# Mutating a nanobody against TcaA

The target is the TcaA NTF2-like domain-containing protein from Bacillaceae, possibly just one domain of it.

Target sequence: MKIKNWAIVFLLSTLVLTGCGDDIGELSDVSEQEVEDVSLFIKEYKEQLVDAVNGGRFNDVEPYLVANTTFYHLVRRYVSDLQNNKRLTLVEQTVLDVKINEHNEYYAHVNEIEETEDKFGQIETIPLDISYVLLPYQDSYRIVTIIKNEQ

Starting nanobody, numbered sequentially along the chain: QVQLQESGGGLVQAGGSLTLSCAVSGLTFSRYDYGWFRQAPGKEREFVAAIESSGGSTYYTDSVKGRFTISRDNAKNTVFLQMNSLKPEDTAVYYCAAGDARIVFPVRYPAAYEYWGQGTQVTVSS

The two are predicted to dock like this:
Amino acid sequence: MKIKNWAIVFLLSTLVLTGCGDDIGELSDVSEQEVEDVSLFIKEYKEQLVDAVNGGRFNDVEPYLVANTTFYHLVRRYVSDLQNNKRLTLVEQTVLDVKINEHNEYYAHVNEIEETEDKFGQIETIPLDISYVLLPYQDSYRIVTIIKNEQ
Amino acid sequence: QVQLQESGGGLVQAGGSLTLSCAVSGLTFSRYDYGWFRQAPGKEREFVAAIESSGGSTYYTDSVKGRFTISRDNAKNTVFLQMNSLKPEDTAVYYCAAGDARIVFPVRYPAAYEYWGQGTQVTVSS
Repeated sequence: MKIKNWAIVFLLSTLVLTGCGDDIGELSDVSEQEVEDVSLFIKEYKEQLVDAVNGGRFNDVEPYLVANTTFYHLVRRYVSDLQNNKRLTLVEQTVLDVKINEHNEYYAHVNEIEETEDKFGQIETIPLDISYVLLPYQDSYRIVTIIKNEQ
Repeated sequence: QVQLQESGGGLVQAGGSLTLSCAVSGLTFSRYDYGWFRQAPGKEREFVAAIESSGGSTYYTDSVKGRFTISRDNAKNTVFLQMNSLKPEDTAVYYCAAGDARIVFPVRYPAAYEYWGQGTQVTVSS
């Protein structure tokens, strides 16, 4: 069921873009420039997040997030919980693809490897297969959420 | 309205056992990961155990491995923590937590969890 078009006028009960829609929608390719721009944004976000955990401030992460979402509050808690208890290192970050849906949301598929080190020097390695969900904002982006793939 | 209600805490002698329960309402139980955290007076809240929604994988902090077992009953919308061979250092308030299984943070971190119970006191006397 999908729609979008004509003419019509169609009145019926008229469409638009309803049906009580799909969460993710149909994904399309983006330009090479958009892949580069999204990849840079994600890299900068992770740099700010790592810095915030390692003695910086959540305020420097905040501009990368859509404010007051569930994810925004979880990131704030994540920084607070790890700060002074763990050091965070981003070992690897690879953007595999970037797509866009019909709702103007960007989906970036990313593999990351993080490490945390506790106060005793013990290291945990955390591999992540995730998707960043972004909205455009001015000449940049904001993160709506980050989700695990294969849930 | 989402509610997580812990029960089953109390006073027990060292070496004894308790079963904690967490009754969950207001969400689709099977879509969530669940965790137990504990906090002793003057200490930070620490991870105890977690169970994932998919596959049922379980995780434990080292100090409770072999003694504690987390489980979930989808028919009763309830999460359990079976605590055996209890020690005085297990004395704490125990909190149940629920987080959507798609949340990116590891289940041993509080940031993986959107909803938290009020806590139940467990006291282990020597």

All structures and binding changes here are computed by a model, not measured.

## A101T and R102Q

In the nanobody's CDR3 loop, Ala101 grazes the target's Lys148 and Gln151, while Arg102 packs against Ile147 and hydrogen-bonds to Lys148, backbone to backbone. What happens with threonine and glutamine in their places?

Predicted binding is greatly reduced, so the starting design remains the reference. The model cannot place the mutant reliably. Added branching or lost charge could be responsible, but the pair does not separate them.

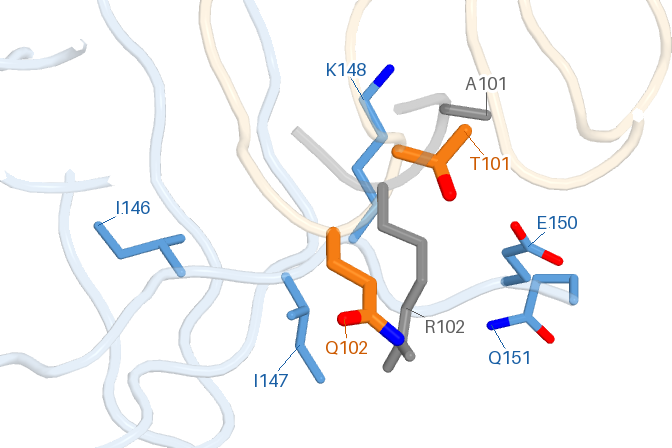
A101T and R102Q near the target's Ile147, Lys148 and Gln151, with old side chains gray, new ones orange and target residues blue. Each close-up shows one of several predicted models, with close polar atoms joined by dashes; the text counts only contacts that most of the models share.

## F105W

The nanobody's Phe105, in CDR3, sits against the target's helical residues Phe71, Leu74, Val75 and Tyr78. How does tryptophan compare?

The calculation strongly disfavors it, and it is dropped. No dependable binding pose emerges. This hydrophobic site may be fitted too closely to a phenyl ring to take the larger indole.

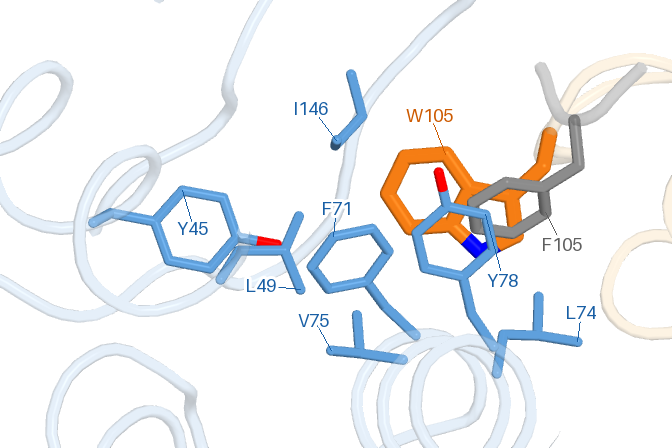
F105W among the target's Phe71, Leu74, Val75 and Tyr78.

## R102V

What if the nanobody's Arg102, which lies on the target's Ile147 and bonds to the Lys148 backbone, alone becomes valine?

The mutant is far inferior by the score, and arginine stays. The arrangement of the complex becomes uncertain. Valine can still make backbone hydrogen bonds, so arginine's length or charge probably matters.

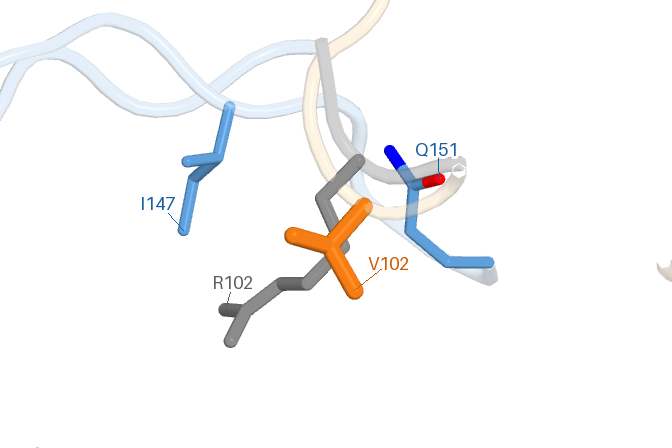
R102V laid onto the earlier design's pose, beside the target's Ile147 and Gln151.

## F105Y

Tyrosine adds a hydroxyl to the ring that the nanobody's Phe105 presses against the target's Phe71, Leu74, Val75 and Tyr78. What is its effect?

The modelled interface deteriorates sharply, leaving the reference as it is. The mutant has no trustworthy placement. The hydroxyl may lack room, or shed its water without finding a hydrogen-bond partner.

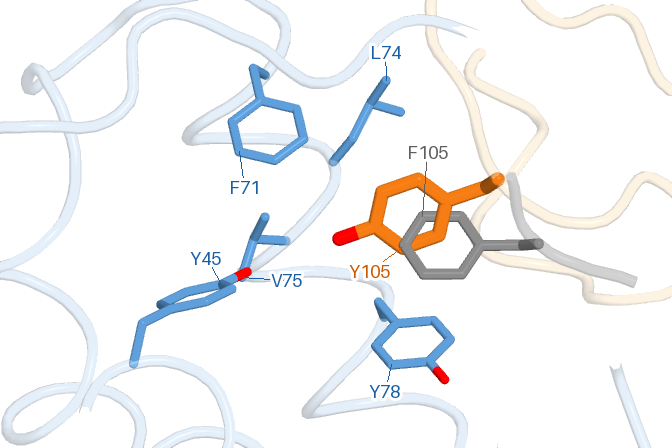
F105Y with the target's Tyr45, Phe71, Leu74, Val75 and Tyr78.

## F105V and A111V

The nanobody's Phe105 and Ala111, both in CDR3, share the target's Tyr78, and Phe105 also reaches Phe71, Leu74 and Val75. How does valine at both positions fare?

Predicted binding is much reduced, and neither mutation is kept. The model settles on no convincing complex. Valine could underfill the ring's site or crowd the alanine's, and either might suffice.

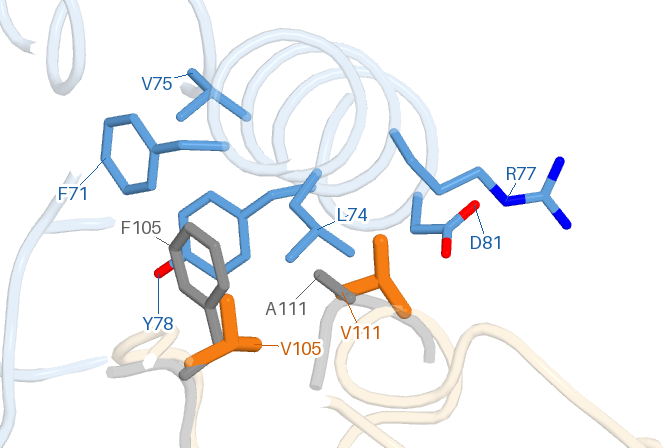
F105V and A111V near the target's Phe71, Leu74, Val75 and Tyr78.

## A101S

The nanobody's Ala101 only brushes the target's Lys148 and Gln151. What does serine do here?

The calculation favors it, and this mutant becomes the reference. Ser101 lightly touches Lys148 and Glu150, which hardly explains the gain. A small hydroxyl may simply suit these polar surroundings.

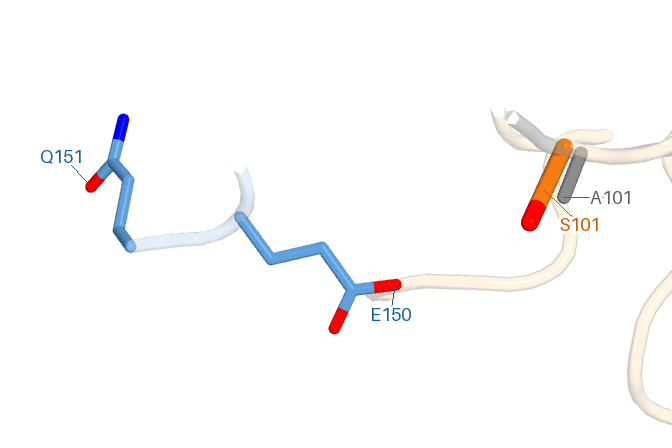
A101S beside the target's Glu150 and Gln151.

## R108E

The nanobody's Arg108, in CDR3, forms a salt bridge with the target's Glu124 in the starting design but only skims it in the reference. What follows from reversing its charge?

By the score, glutamate is far inferior and is not retained. Its pose is unresolved. Repulsion between neighboring carboxylates is a plausible cause.

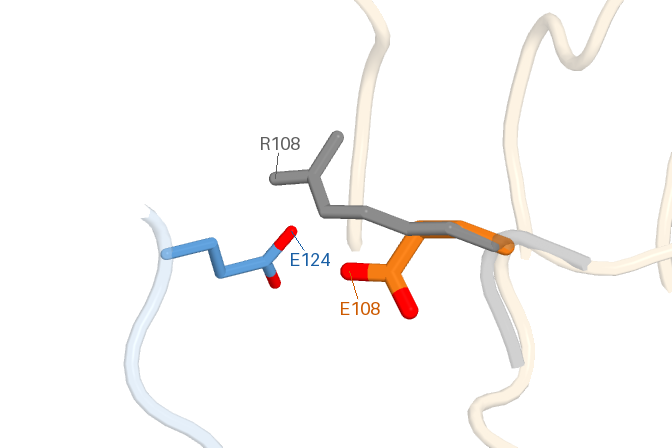
R108E near the target's Glu124.

## V104W

The nanobody's Val104, in CDR3, rests on the target's strand residues Ile130, Ile146 and Ile147. How does tryptophan perform there?

The modelled interface deteriorates severely, so valine stays. The mutant cannot be positioned with confidence. These isoleucines probably leave room for a compact hydrophobic group but not for a fused ring system.

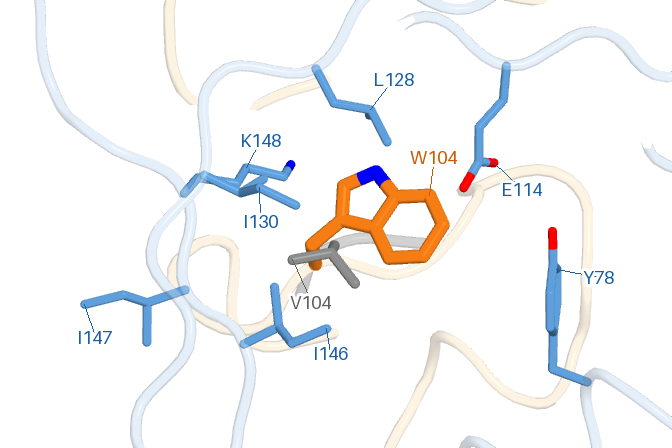
V104W among the target's Leu128, Ile130, Ile146, Ile147 and Lys148.

## F105M

Methionine is hydrophobic and flexible. How does it compare with the nanobody's Phe105 against the target's Phe71, Leu74, Val75 and Tyr78?

It is heavily disfavored by the calculation and set aside. Again there is no reliable pose. Hydrophobicity alone seems insufficient, perhaps because a flexible chain cannot reproduce the packing of a flat ring.

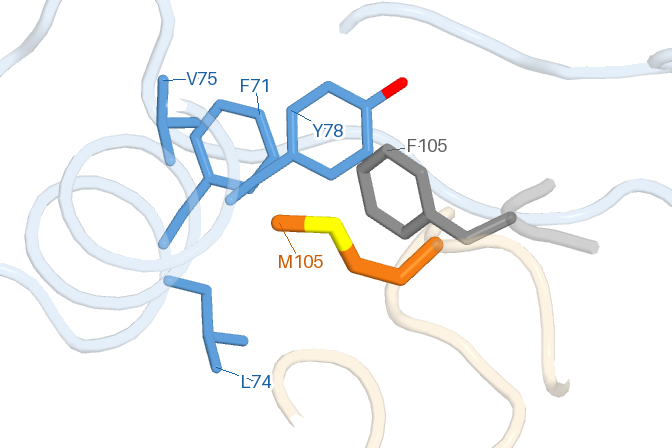
F105M with the target's Phe71, Leu74, Val75 and Tyr78.

## D33E

In CDR1, the nanobody's Asp33 makes glancing contact with the target's Lys148. What comes of lengthening it to glutamate?

Predicted binding is greatly reduced, and aspartate remains. The model is unsure how the proteins meet. With the charge preserved, so faint a contact does not explain the loss.

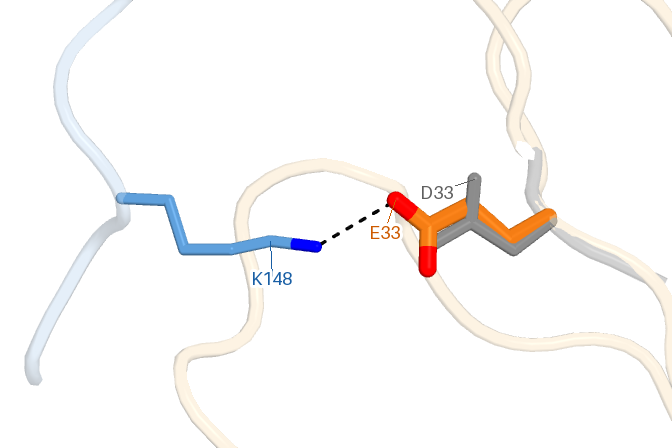
D33E near the target's Lys148.

## P106R

The nanobody's Pro106, in CDR3, leans on the target's Ile126. How does the calculation respond to arginine?

It strongly disfavors the mutant, which is discarded. No well-defined complex results. Losing proline may loosen the loop next to Phe105, and a long charged chain may fit poorly against isoleucine.

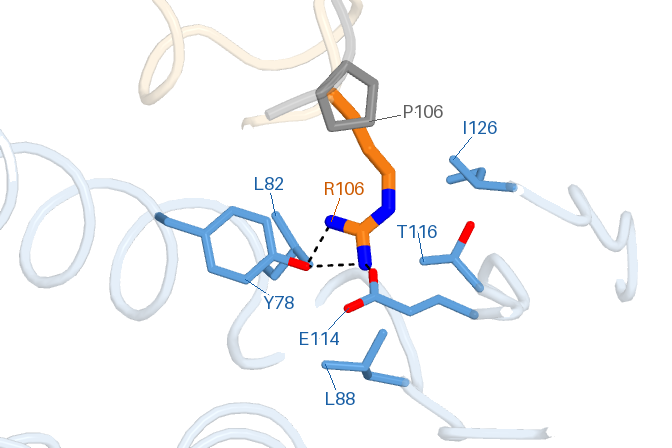
P106R near the target's Tyr78, Leu82, Thr116 and Ile126.

## Y113W

The nanobody's Tyr113, in CDR3, hydrogen-bonds through its backbone to the target's Arg77. What does exchanging its ring for tryptophan's do?

The mutant is far inferior by the score, so tyrosine is kept. Its placement is unreliable. A backbone contact does not account for this, though the ring might help support the loop from within.

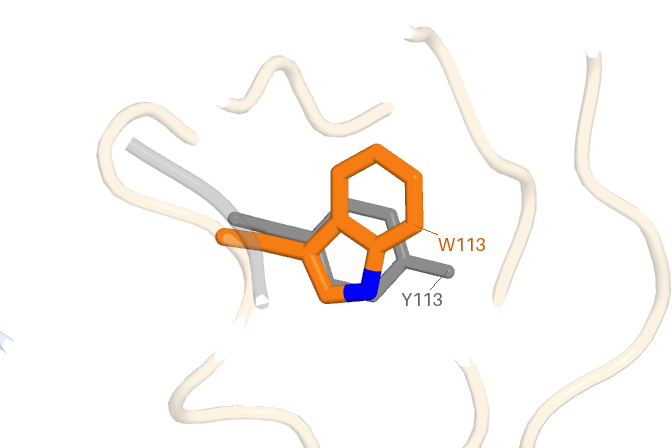
Y113W, with no target residue close enough to be drawn.

## I103Q

The nanobody's Ile103, in CDR3, packs against the target's Leu74. What happens when polar glutamine replaces it?

The modelled interface improves, and the new reference carries A101S and I103Q. Gln103 gives up Leu74 and barely meets Lys148, but the nanobody's Val104 now packs against that lysine. The benefit may therefore come from a resettling of the loop more than from glutamine's own contact.

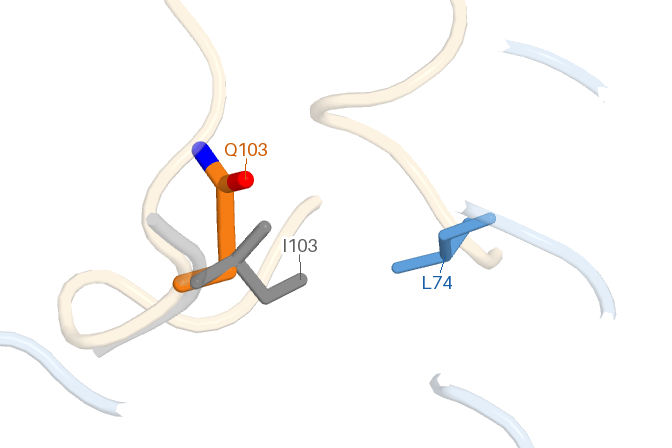
I103Q beside the target's Leu74.

## Y109H

The nanobody's Tyr109, in CDR3, lies against the target's Tyr78 and Leu82. How does histidine fare?

Predicted binding is much reduced, and the reference stands. The model finds no credible arrangement. A smaller, more polar ring probably covers this hydrophobic stretch of helix less well.

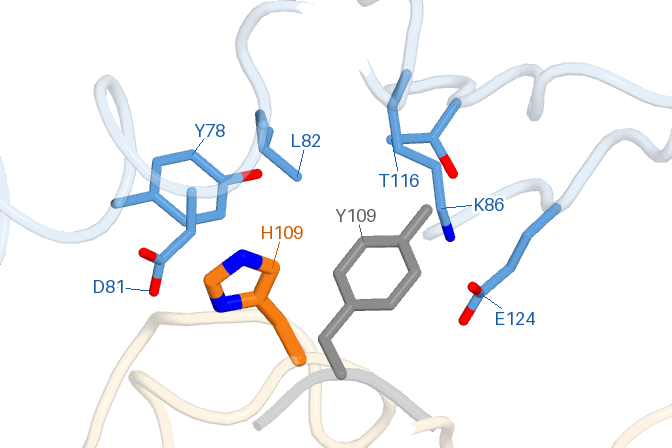
Y109H near the target's Tyr78, Asp81, Leu82 and Lys86.

## P110V

The nanobody's Pro110, in CDR3, packs against the target's Arg77 and Asp81. What changes with valine?

The mutant is inferior by the score and is not adopted. Val110 keeps Arg77 but loses Asp81. Elsewhere, the target's Lys148 loses both its hydrogen bond to the nanobody's Ser101 backbone and its packing with Val104. A branched nonpolar group may suit these charged neighbors poorly and shift the loop.

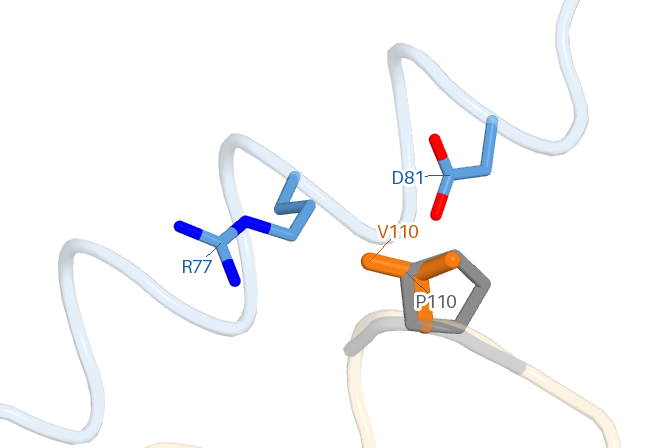
P110V beside the target's Arg77 and Asp81.

## R102T

The nanobody's Arg102 still packs on the target's Ile147 and pairs with the Lys148 backbone. How does threonine compare?

The calculation disfavors it by a wide margin, and arginine is retained. Thr102 preserves both interactions, so these contacts do not explain the result. As with valine, arginine's reach and charge may be missed, possibly near the target's Asp22.

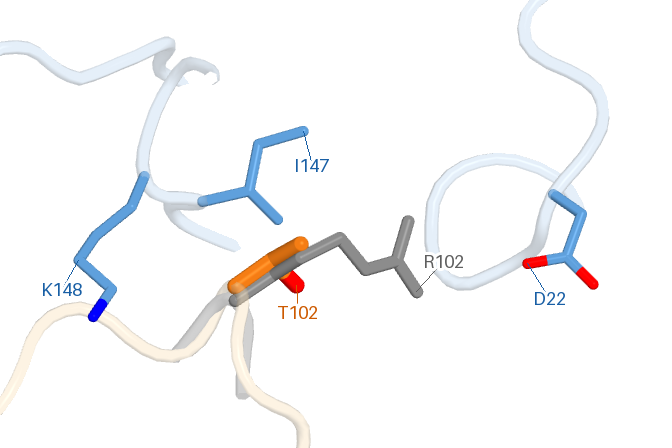
R102T with the target's Asp22, Ile147 and Lys148.

## R108Y and P110S

In the reference, the nanobody's Arg108 forms a salt bridge with the target's Glu124, and Pro110 rests on Arg77 and Asp81. What do tyrosine and serine do together?

Predicted binding is improved, and both mutations join the reference. Tyr108 packs against Glu124 and hydrogen-bonds to it. Ser110 hydrogen-bonds to Asp81 and, through its backbone, to Arg77. Hydroxyls plausibly suit these acidic partners better than the glutamate and valine tried earlier, although neither mutation can be credited alone.

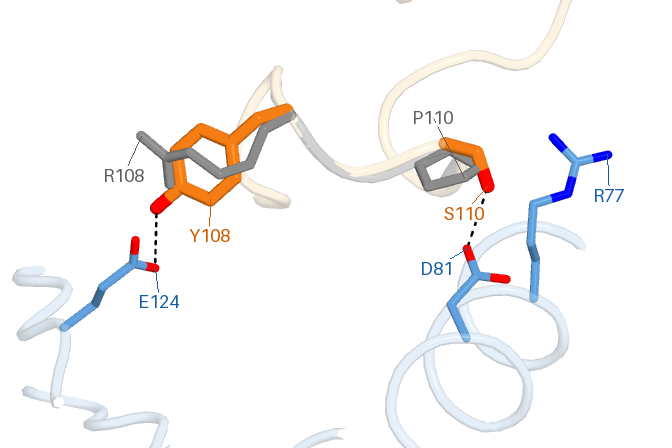
R108Y and P110S with the target's Arg77, Asp81 and Glu124.

## F105L

What if leucine replaces the nanobody's Phe105 against the target's Phe71, Leu74, Val75 and Tyr78?

The modelled interface deteriorates greatly, and phenylalanine stays. The mutant's position is left in doubt. Taken with the other replacements here, this suggests that the site selects for a phenyl ring's size, flatness and nonpolar edge.

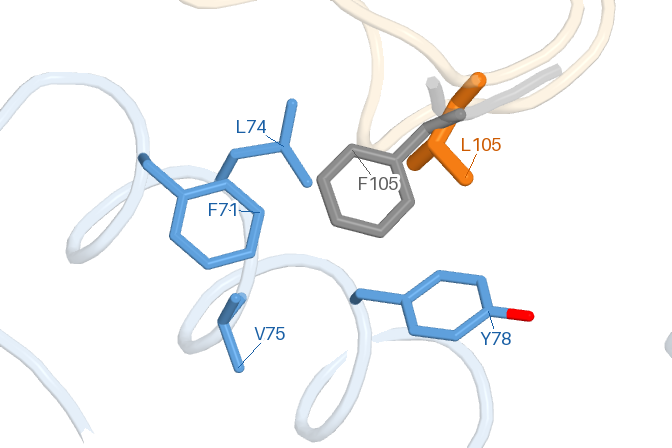
F105L among the target's Phe71, Leu74, Val75 and Tyr78.

## What the target wants from a binder

The best design carries A101S, I103Q, R108Y and P110S. It is far superior to the starting nanobody by the score, and its interface is predicted with confidence.

Final sequence: QVQLQESGGGLVQAGGSLTLSCAVSGLTFSRYDYGWFRQAPGKEREFVAAIESSGGSTYYTDSVKGRFTISRDNAKNTVFLQMNSLKPEDTAVYYCAAGDSRQVFPVYYSAAYEYWGQGTQVTVSS

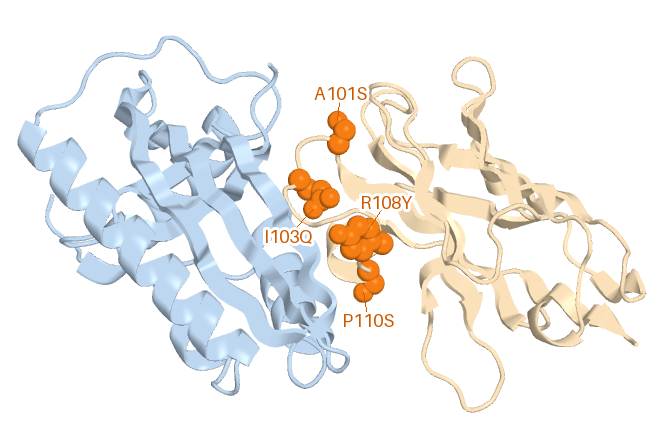
The final complex, with the target pale blue, the nanobody pale orange and side chains that differ from the start as orange spheres.

The predictions favor a closely fitted hydrophobic center supplied by CDR3. The nanobody needs phenylalanine at 105 against the target's Phe71, Leu74, Val75 and Tyr78, compact valine at 104 on Ile130, Ile146 and Ile147, and tyrosine at 109 over Tyr78 and Leu82.

Around this center, they favor polar partners. The nanobody's Arg102 pairs with the target's Lys148 backbone and, in the final model, joins Arg31 of CDR1 in forming salt bridges with the target's Asp22. Serine suits nanobody position 101 and glutamine 103, while Tyr108 and Ser110, tested only together, offer hydrogen bonds to the target's Glu124, Asp81 and Arg77.

In the nanobody, the calculations argue against every tested replacement of Phe105 or Arg102, and against bulk at 104, histidine at 109, negative charge at 108 and valine at 110. They also favor keeping Asp33, Pro106 and Tyr113, where a modest contact with the target is a poor guide to how much a mutation costs.